# Designing a minibinder for a cupin protein

Target, a quercetin dioxygenase-like cupin family protein from Nocardiopsis aegyptia: MSARIHFTAPGDGPAMDTVDGVHVEKAGADHTGGAYELFEIDLRPLPPMPPRRTPWAKTFYLLEGEMTVEAEGERFRLTPGAALTLPADVAHTFTAEAPGARLLGFATGDRAGRLFRAIVAALDEHPDREELVPTLLSVARANEVEFV

Starting minibinder: IDEADLEAAIELQLVIMEYRKENPGLLYRDYVDYADSYMRENHPDFEITREEEDEGNGRFTFTFRRRGR

Predicted complex (target, then binder):
Amino acid sequence: MSARIHFTAPGDGPAMDTVDGVHVEKAGADHTGGAYELFEIDLRPLPPMPPRRTPWAKTFYLLEGEMTVEAEGERFRLTPGAALTLPADVAHTFTAEAPGARLLGFATGDRAGRLFRAIVAALDEHPDREELVPTLLSVARANEVEFV
Amino acid sequence: IDEADLEAAIELQLVIMEYRKENPGLLYRDYVDYADSYMRENHPDFEITREEEDEGNGRFTFTFRRRGR
């Protein structure tokens, strides 16, 4: 089957609210032949989760605001135009500075999208926070997120 | 990392977003202040620390950790 051109207009694309941000899929793995995914992200300035690693590489390209990424004892402050690439299996954490950040997220393969969709599904299925907390942790682990 | 630490971190993010949903139009600092009070009452062995990174503009980096670590 031949690859097809995929166009996503400004503001269009599936939106996934994963608590720490809203991820809009601008290119899915099914559009790129499994090579990568591209998200436009509105990242909230929440206290960061503990460091974690994933088996996919990602790049953050900051569009608006500021964010901080911590990895392997270094702190990276991203301002508009900055790009940071995290290889697979590098433990990291991040958060936006108030009032938030807008960025592009590139992720290799199809796993980031699977994770985001699973988080959204858990949020929809478990309105009670007491059940939701352990469920979100289980979802992260089932989607190859390892907390360090 | 401790399972309880992970669950507390998830709970903190959810509490912030729940409060924001109920109280739109506040600053994110206000949402974090509410959540800090909640965690002090319900998980007193954790704290939120704020480090000002741009004095005079009110921008902050937030750190969540078990007290005494």

The binder's first helix lies across the target's proline-rich loop (Arg44 to Pro50) and its helical surface from Arg129 to Arg141. The binder's strands reach toward target Arg75. All structures, and every verdict on binding, come from computation rather than measurement.

## Round 1: I1V, L6F, M17N, E51K

How does this set compare with the starting binder?

Result: It is predicted to be harmless. Binder Val1 adds a backbone hydrogen bond to target Val148, and Phe6 trades target Pro50 for Met49 and Leu136. Asn17 swaps packing for a hydrogen bond to target Val19's backbone, while Lys51 gives up the salt bridge to target Arg75. These effects may cancel, and the starting design remains the current lead.

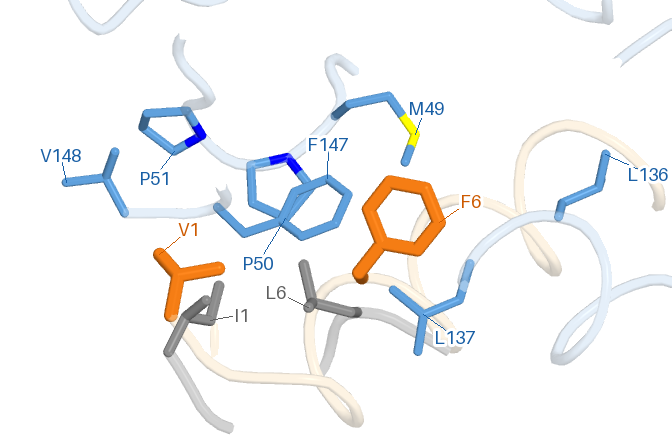
L6F and I1V near Met49, Pro50 and Phe147, with old side chains gray, new ones orange and target residues blue. Here and below, any dashes link polar atoms that lie close in one sampled model; the text counts only contacts that most of the models share.

## Round 2: Y28W

What does a larger ring do in the binder's second helix?

Result: Predicted affinity is higher, and Y28W is kept. Tyr28 packs only on target Pro45. Tryptophan also covers Arg44, Leu46 and Pro99 and hydrogen-bonds to Pro99's backbone, which probably explains the gain.

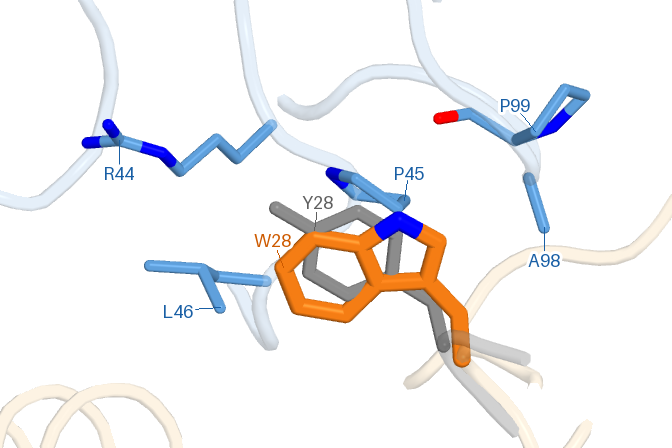
Y28W beside target Arg44, Pro45, Leu46 and Pro99.

## Round 3: L6F, A9G, E51K, F60K

How do these helix and strand mutations fare?

Result: Predicted affinity is about level, so the lead stands. Binder Phe6 gains target Met49 and Ala140 but leaves Pro50, and Gly9 only grazes Met49 and Pro50. Lys51 and Lys60 give up links to target Arg75 and Ala98, respectively, which may be dispensable.

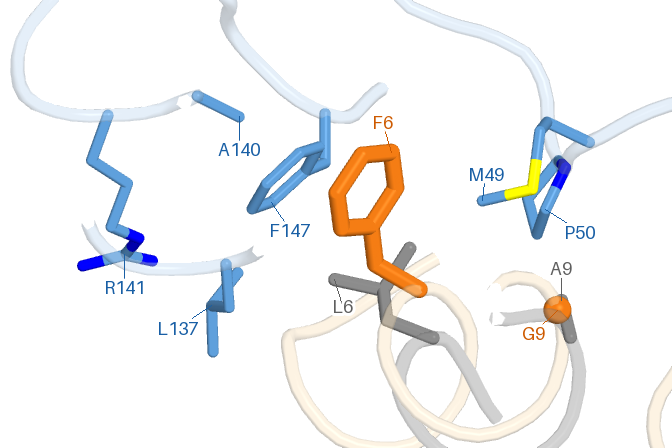
L6F and A9G near target Met49, Pro50 and Leu137.

## Round 4: N57D

Does a negative charge in this binder loop matter?

Result: The mutation is predicted to be harmless and is not adopted. Neither side chain makes lasting contact with the target.

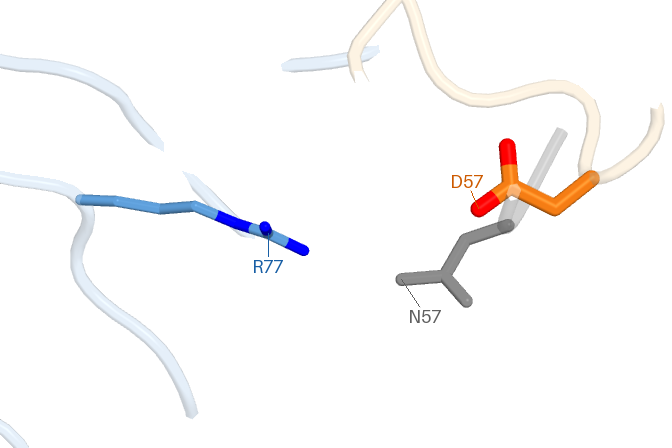
N57D with target Arg77.

## Round 5: L6I, Q13E, I16K, R59K

What follows from these four mutations?

Result: A large predicted loss rules them out. Binder Glu13 lacks glutamine's hydrogen bond to the backbone of target Pro47, and Lys16 loses its packing on that proline. Ile6 keeps only target Phe147, while Lys59 forms a salt bridge with target Glu66. A looser hold on the proline-rich loop is plausible, but no single mutation can be blamed.

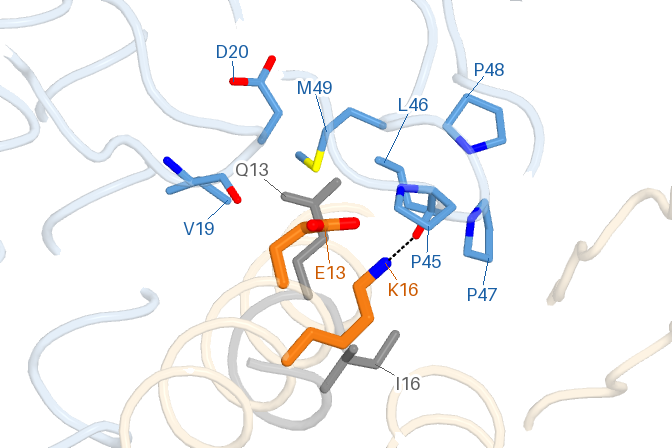
Q13E and I16K near target Leu46, Pro47 and Met49.

## Round 6: D2E

What does a longer acid near the binder's N-terminus do?

Result: The calculation is indifferent, and the lead stays. Position 2 has no stable target contact with either residue.

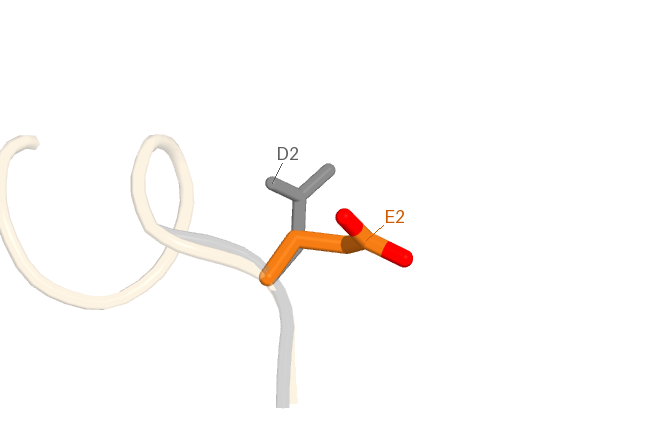
D2E, with no target residue close enough to show.

## Round 7: L12M

How does methionine compare with leucine in the first helix?

Result: L12M is favored by the calculation and joins the current lead. Both residues pack on target Pro47, but binder Val32 and Ile48 now touch it too. Flexible methionine may let these neighbors settle around the ring.

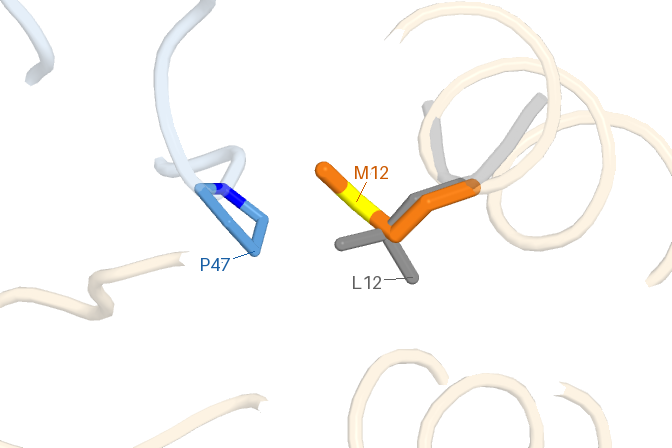
L12M beside target Pro47.

## Round 8: I10V, I16M, E18D, F62L

What do four conservative mutations add up to?

Result: They are predicted to be harmless and are not kept. Binder Val10 retains isoleucine's hydrophobic partners, and Asp18 still pairs with target Arg129. Met16 lets go of target Pro47, while Leu62 holds it and adds Leu46.

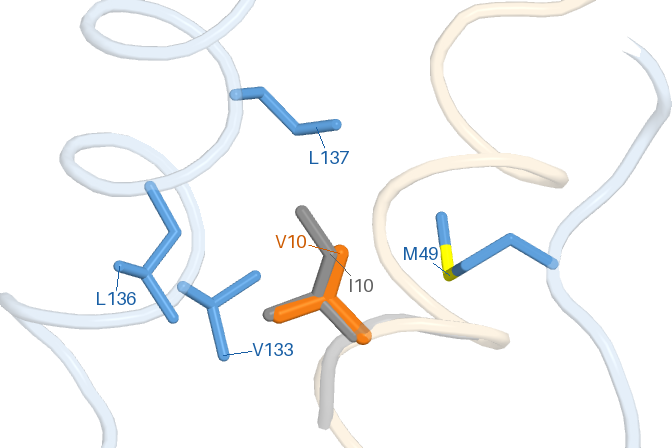
I10V among target Met49, Val133, Leu136 and Leu137.

## Round 9: Q13N

What happens when this amide is one carbon shorter?

Result: Predicted affinity is lower, so Gln13 stays. Asparagine still hydrogen-bonds to target Pro47's backbone but no longer reaches Met49, and binder Val32 and Ile48 lose Pro47. Side-chain length seems to matter as well as the hydrogen bond.

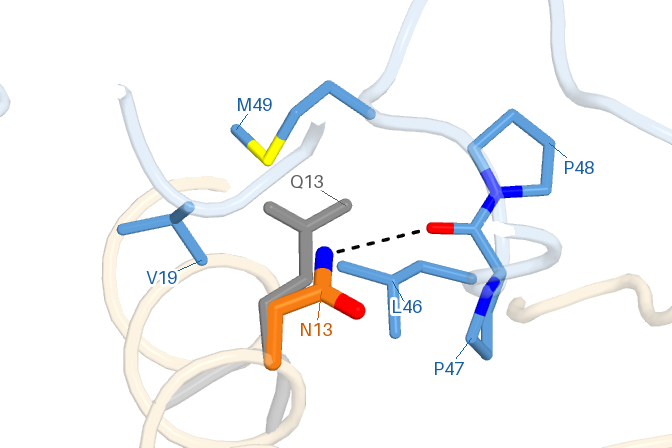
Q13N near target Leu46, Pro47 and Met49.

## Round 10: E7K, M12F, W28Y, E41R

How do two charge reversals and two aromatic substitutions fare?

Result: The set brings a predicted gain and becomes the current lead. Binder Lys7 extends its packing from target Val133 to Pro134 and Leu137, and Phe12 stays on target Pro47. The restored Tyr28 leaves target Arg44 and Pro99, adds Pro47 and Ala98, and hydrogen-bonds to Leu46's backbone. Binder Arg41 makes no steady contact. Credit belongs to the set as a whole.

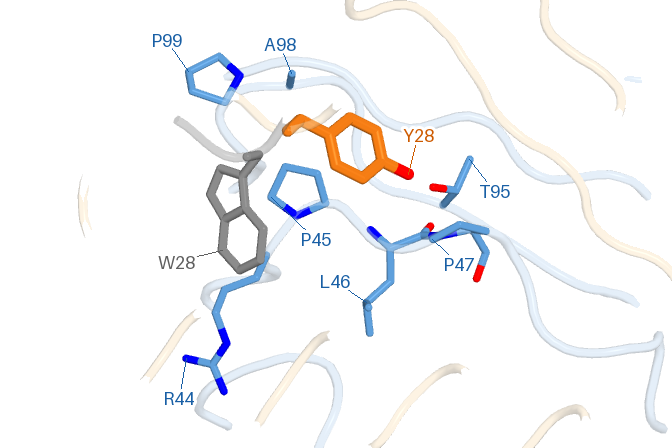
W28Y near target Pro45, Leu46, Pro47 and Ala98.

## Round 11: I1M

Does the identity of the binder's first residue matter?

Result: Predicted affinity is essentially unchanged, and Ile1 remains. Methionine keeps target Pro50 but loses Phe147 and Val148, suggesting that these terminal contacts contribute little.

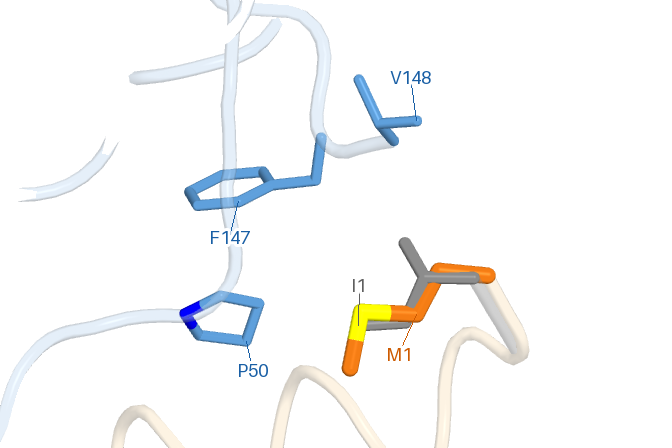
I1M with target Pro50, Phe147 and Val148.

## Round 12: L6M, Q13M, R20V, E53M

What comes of a more hydrophobic binder surface?

Result: It is strongly disfavored by the calculation and dropped. Binder Met13 packs like glutamine but cannot make its hydrogen bond, and Val20 loses arginine's bond to target Pro45's backbone. Met6 adds target Pro50, and Met53 trades the salt bridge with target Arg75 for a backbone hydrogen bond and packing. The extra packing apparently cannot replace the lost polar links.

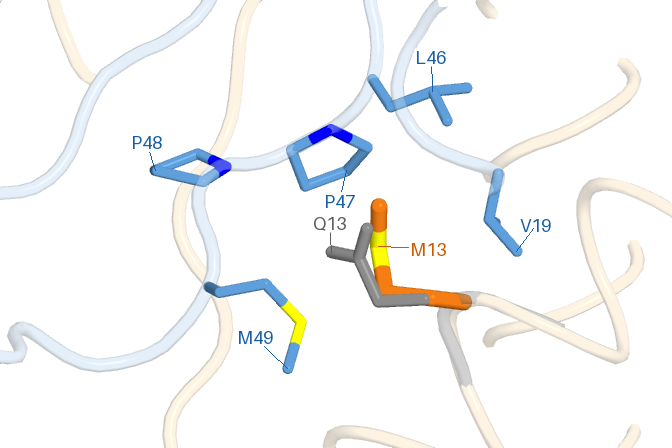
Q13M beside target Leu46, Pro47 and Met49.

## Round 13: R59M

What does removing this charge from the binder's second strand do?

Result: It is predicted to be harmless, leaving the lead unchanged. Arg59 bonds with target Thr68 and Glu97 but sits near positive Arg75 and Arg77. Methionine simply packs on target Thr68 and Thr95, perhaps shedding attraction and repulsion in equal measure.

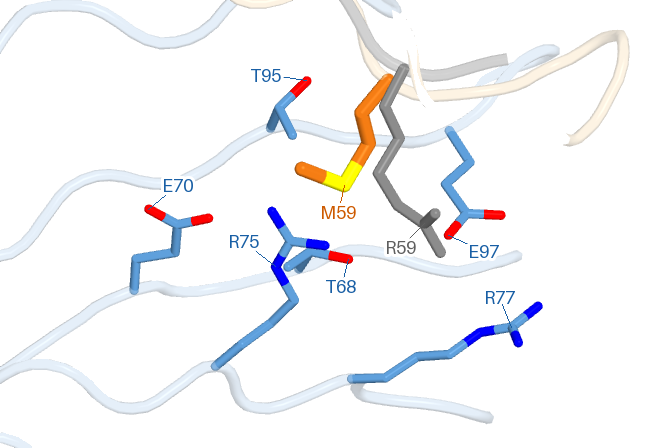
R59M among target Thr68, Arg75, Arg77, Thr95 and Glu97.

## Round 14: E3A, K7N, L14F, E53D

How do three smaller side chains and a bulkier one fare?

Result: Predicted affinity is far lower, and the set is discarded. Binder Ala3 loses the salt bridge to target Arg141, and Asn7 retains only target Val133. Phe14 exchanges target Leu136 for Leu123, while Asp53 still pairs with target Arg75. A weaker fit against the helical surface is the likely cause.

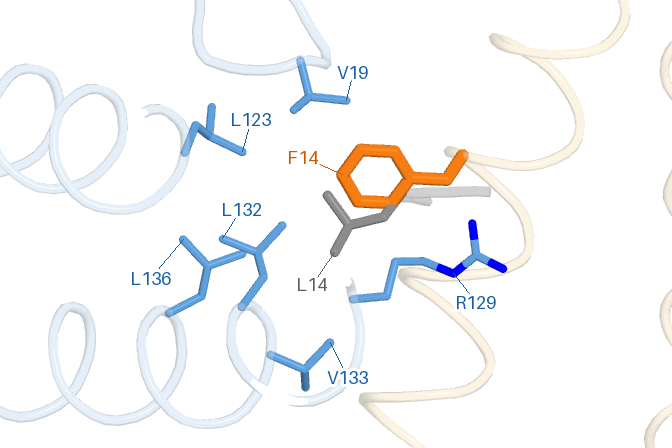
L14F near target Val19, Leu123, Leu132 and Leu136.

## Round 15: I10L, Q13E, Y28H, E53F

What happens when both helices and a strand change together?

Result: The set is predicted to be very harmful and is not kept. No reliable binding arrangement emerges, so contacts cannot explain the loss. In the current lead, all four positions touch the target.

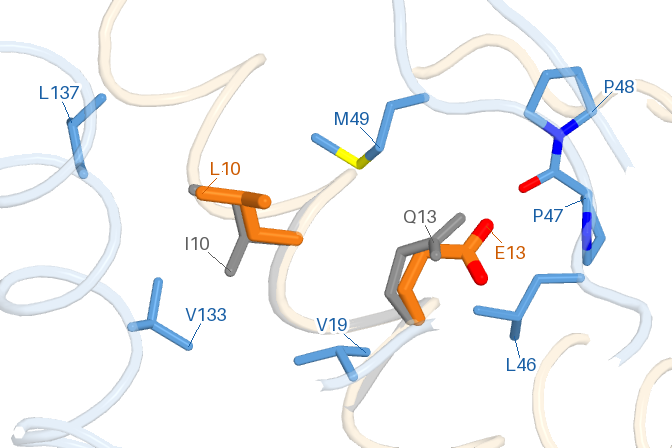
I10L and Q13E, overlaid on the earlier design's pose, near target Pro47, Met49 and Val133.

## Round 16: L14K

What does lysine do at this first-helix position?

Result: The predicted loss is large, so Leu14 stays. Leucine nestles among target Val19, Arg129, Leu132 and Leu136, whereas lysine only brushes the site. Its positive charge probably suits neither the hydrophobic residues nor the arginine.

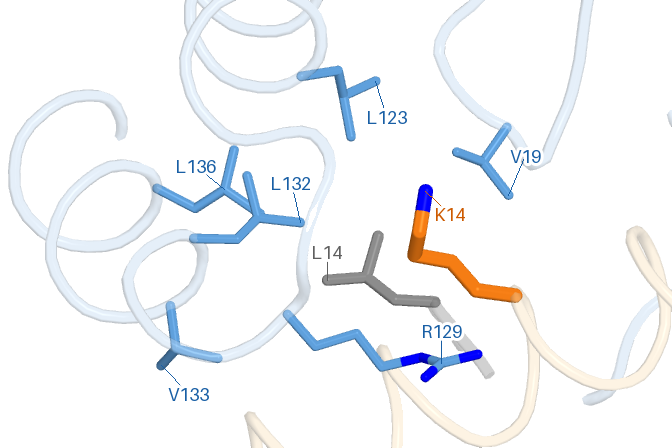
L14K near target Val19, Leu123 and Arg129.

## The final design

The best design comes from round 10. It differs from the start by E7K, L12F and E41R, with much higher predicted affinity and a confidently modelled interface.

Final minibinder: IDEADLKAAIEFQLVIMEYRKENPGLLYRDYVDYADSYMRRNHPDFEITREEEDEGNGRFTFTFRRRGR

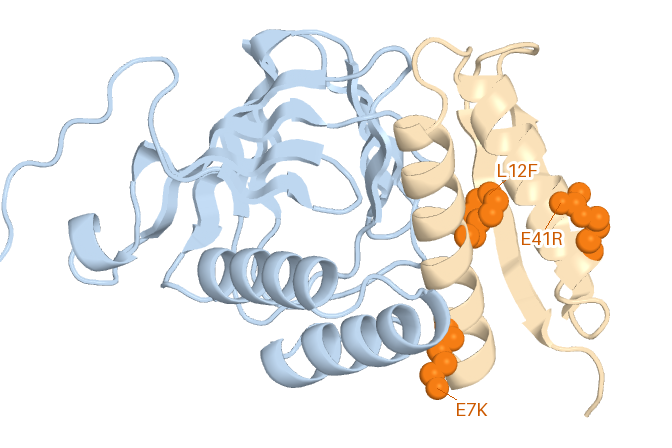
The final complex, with target pale blue, binder pale orange and side chains that differ from the start as orange spheres.

## What this target wants

The predictions favor a binder helix that holds both the proline-rich loop and the helical surface. Binder position 13 is best as glutamine, which both reaches target Met49 and hydrogen-bonds to Pro47's backbone. Position 14 is best as leucine, against target Leu132 and Leu136.

Around these, the favored designs place methionine or phenylalanine at 12 against target Pro47, an aromatic hydrogen-bond donor at 28, and a branched hydrophobic residue at 10. The best design also has Lys7 lying across target Val133 to Leu137, and acids at 3 and 18 facing target Arg141 and Arg129, though their individual value is untested.

Binder positions 1, 2, 57 and 59 tolerate the substitutions tried. The predictions argue against shortening Gln13 or putting lysine at 14 and, less directly, against removing the amide at 13 or adding bulk at 14.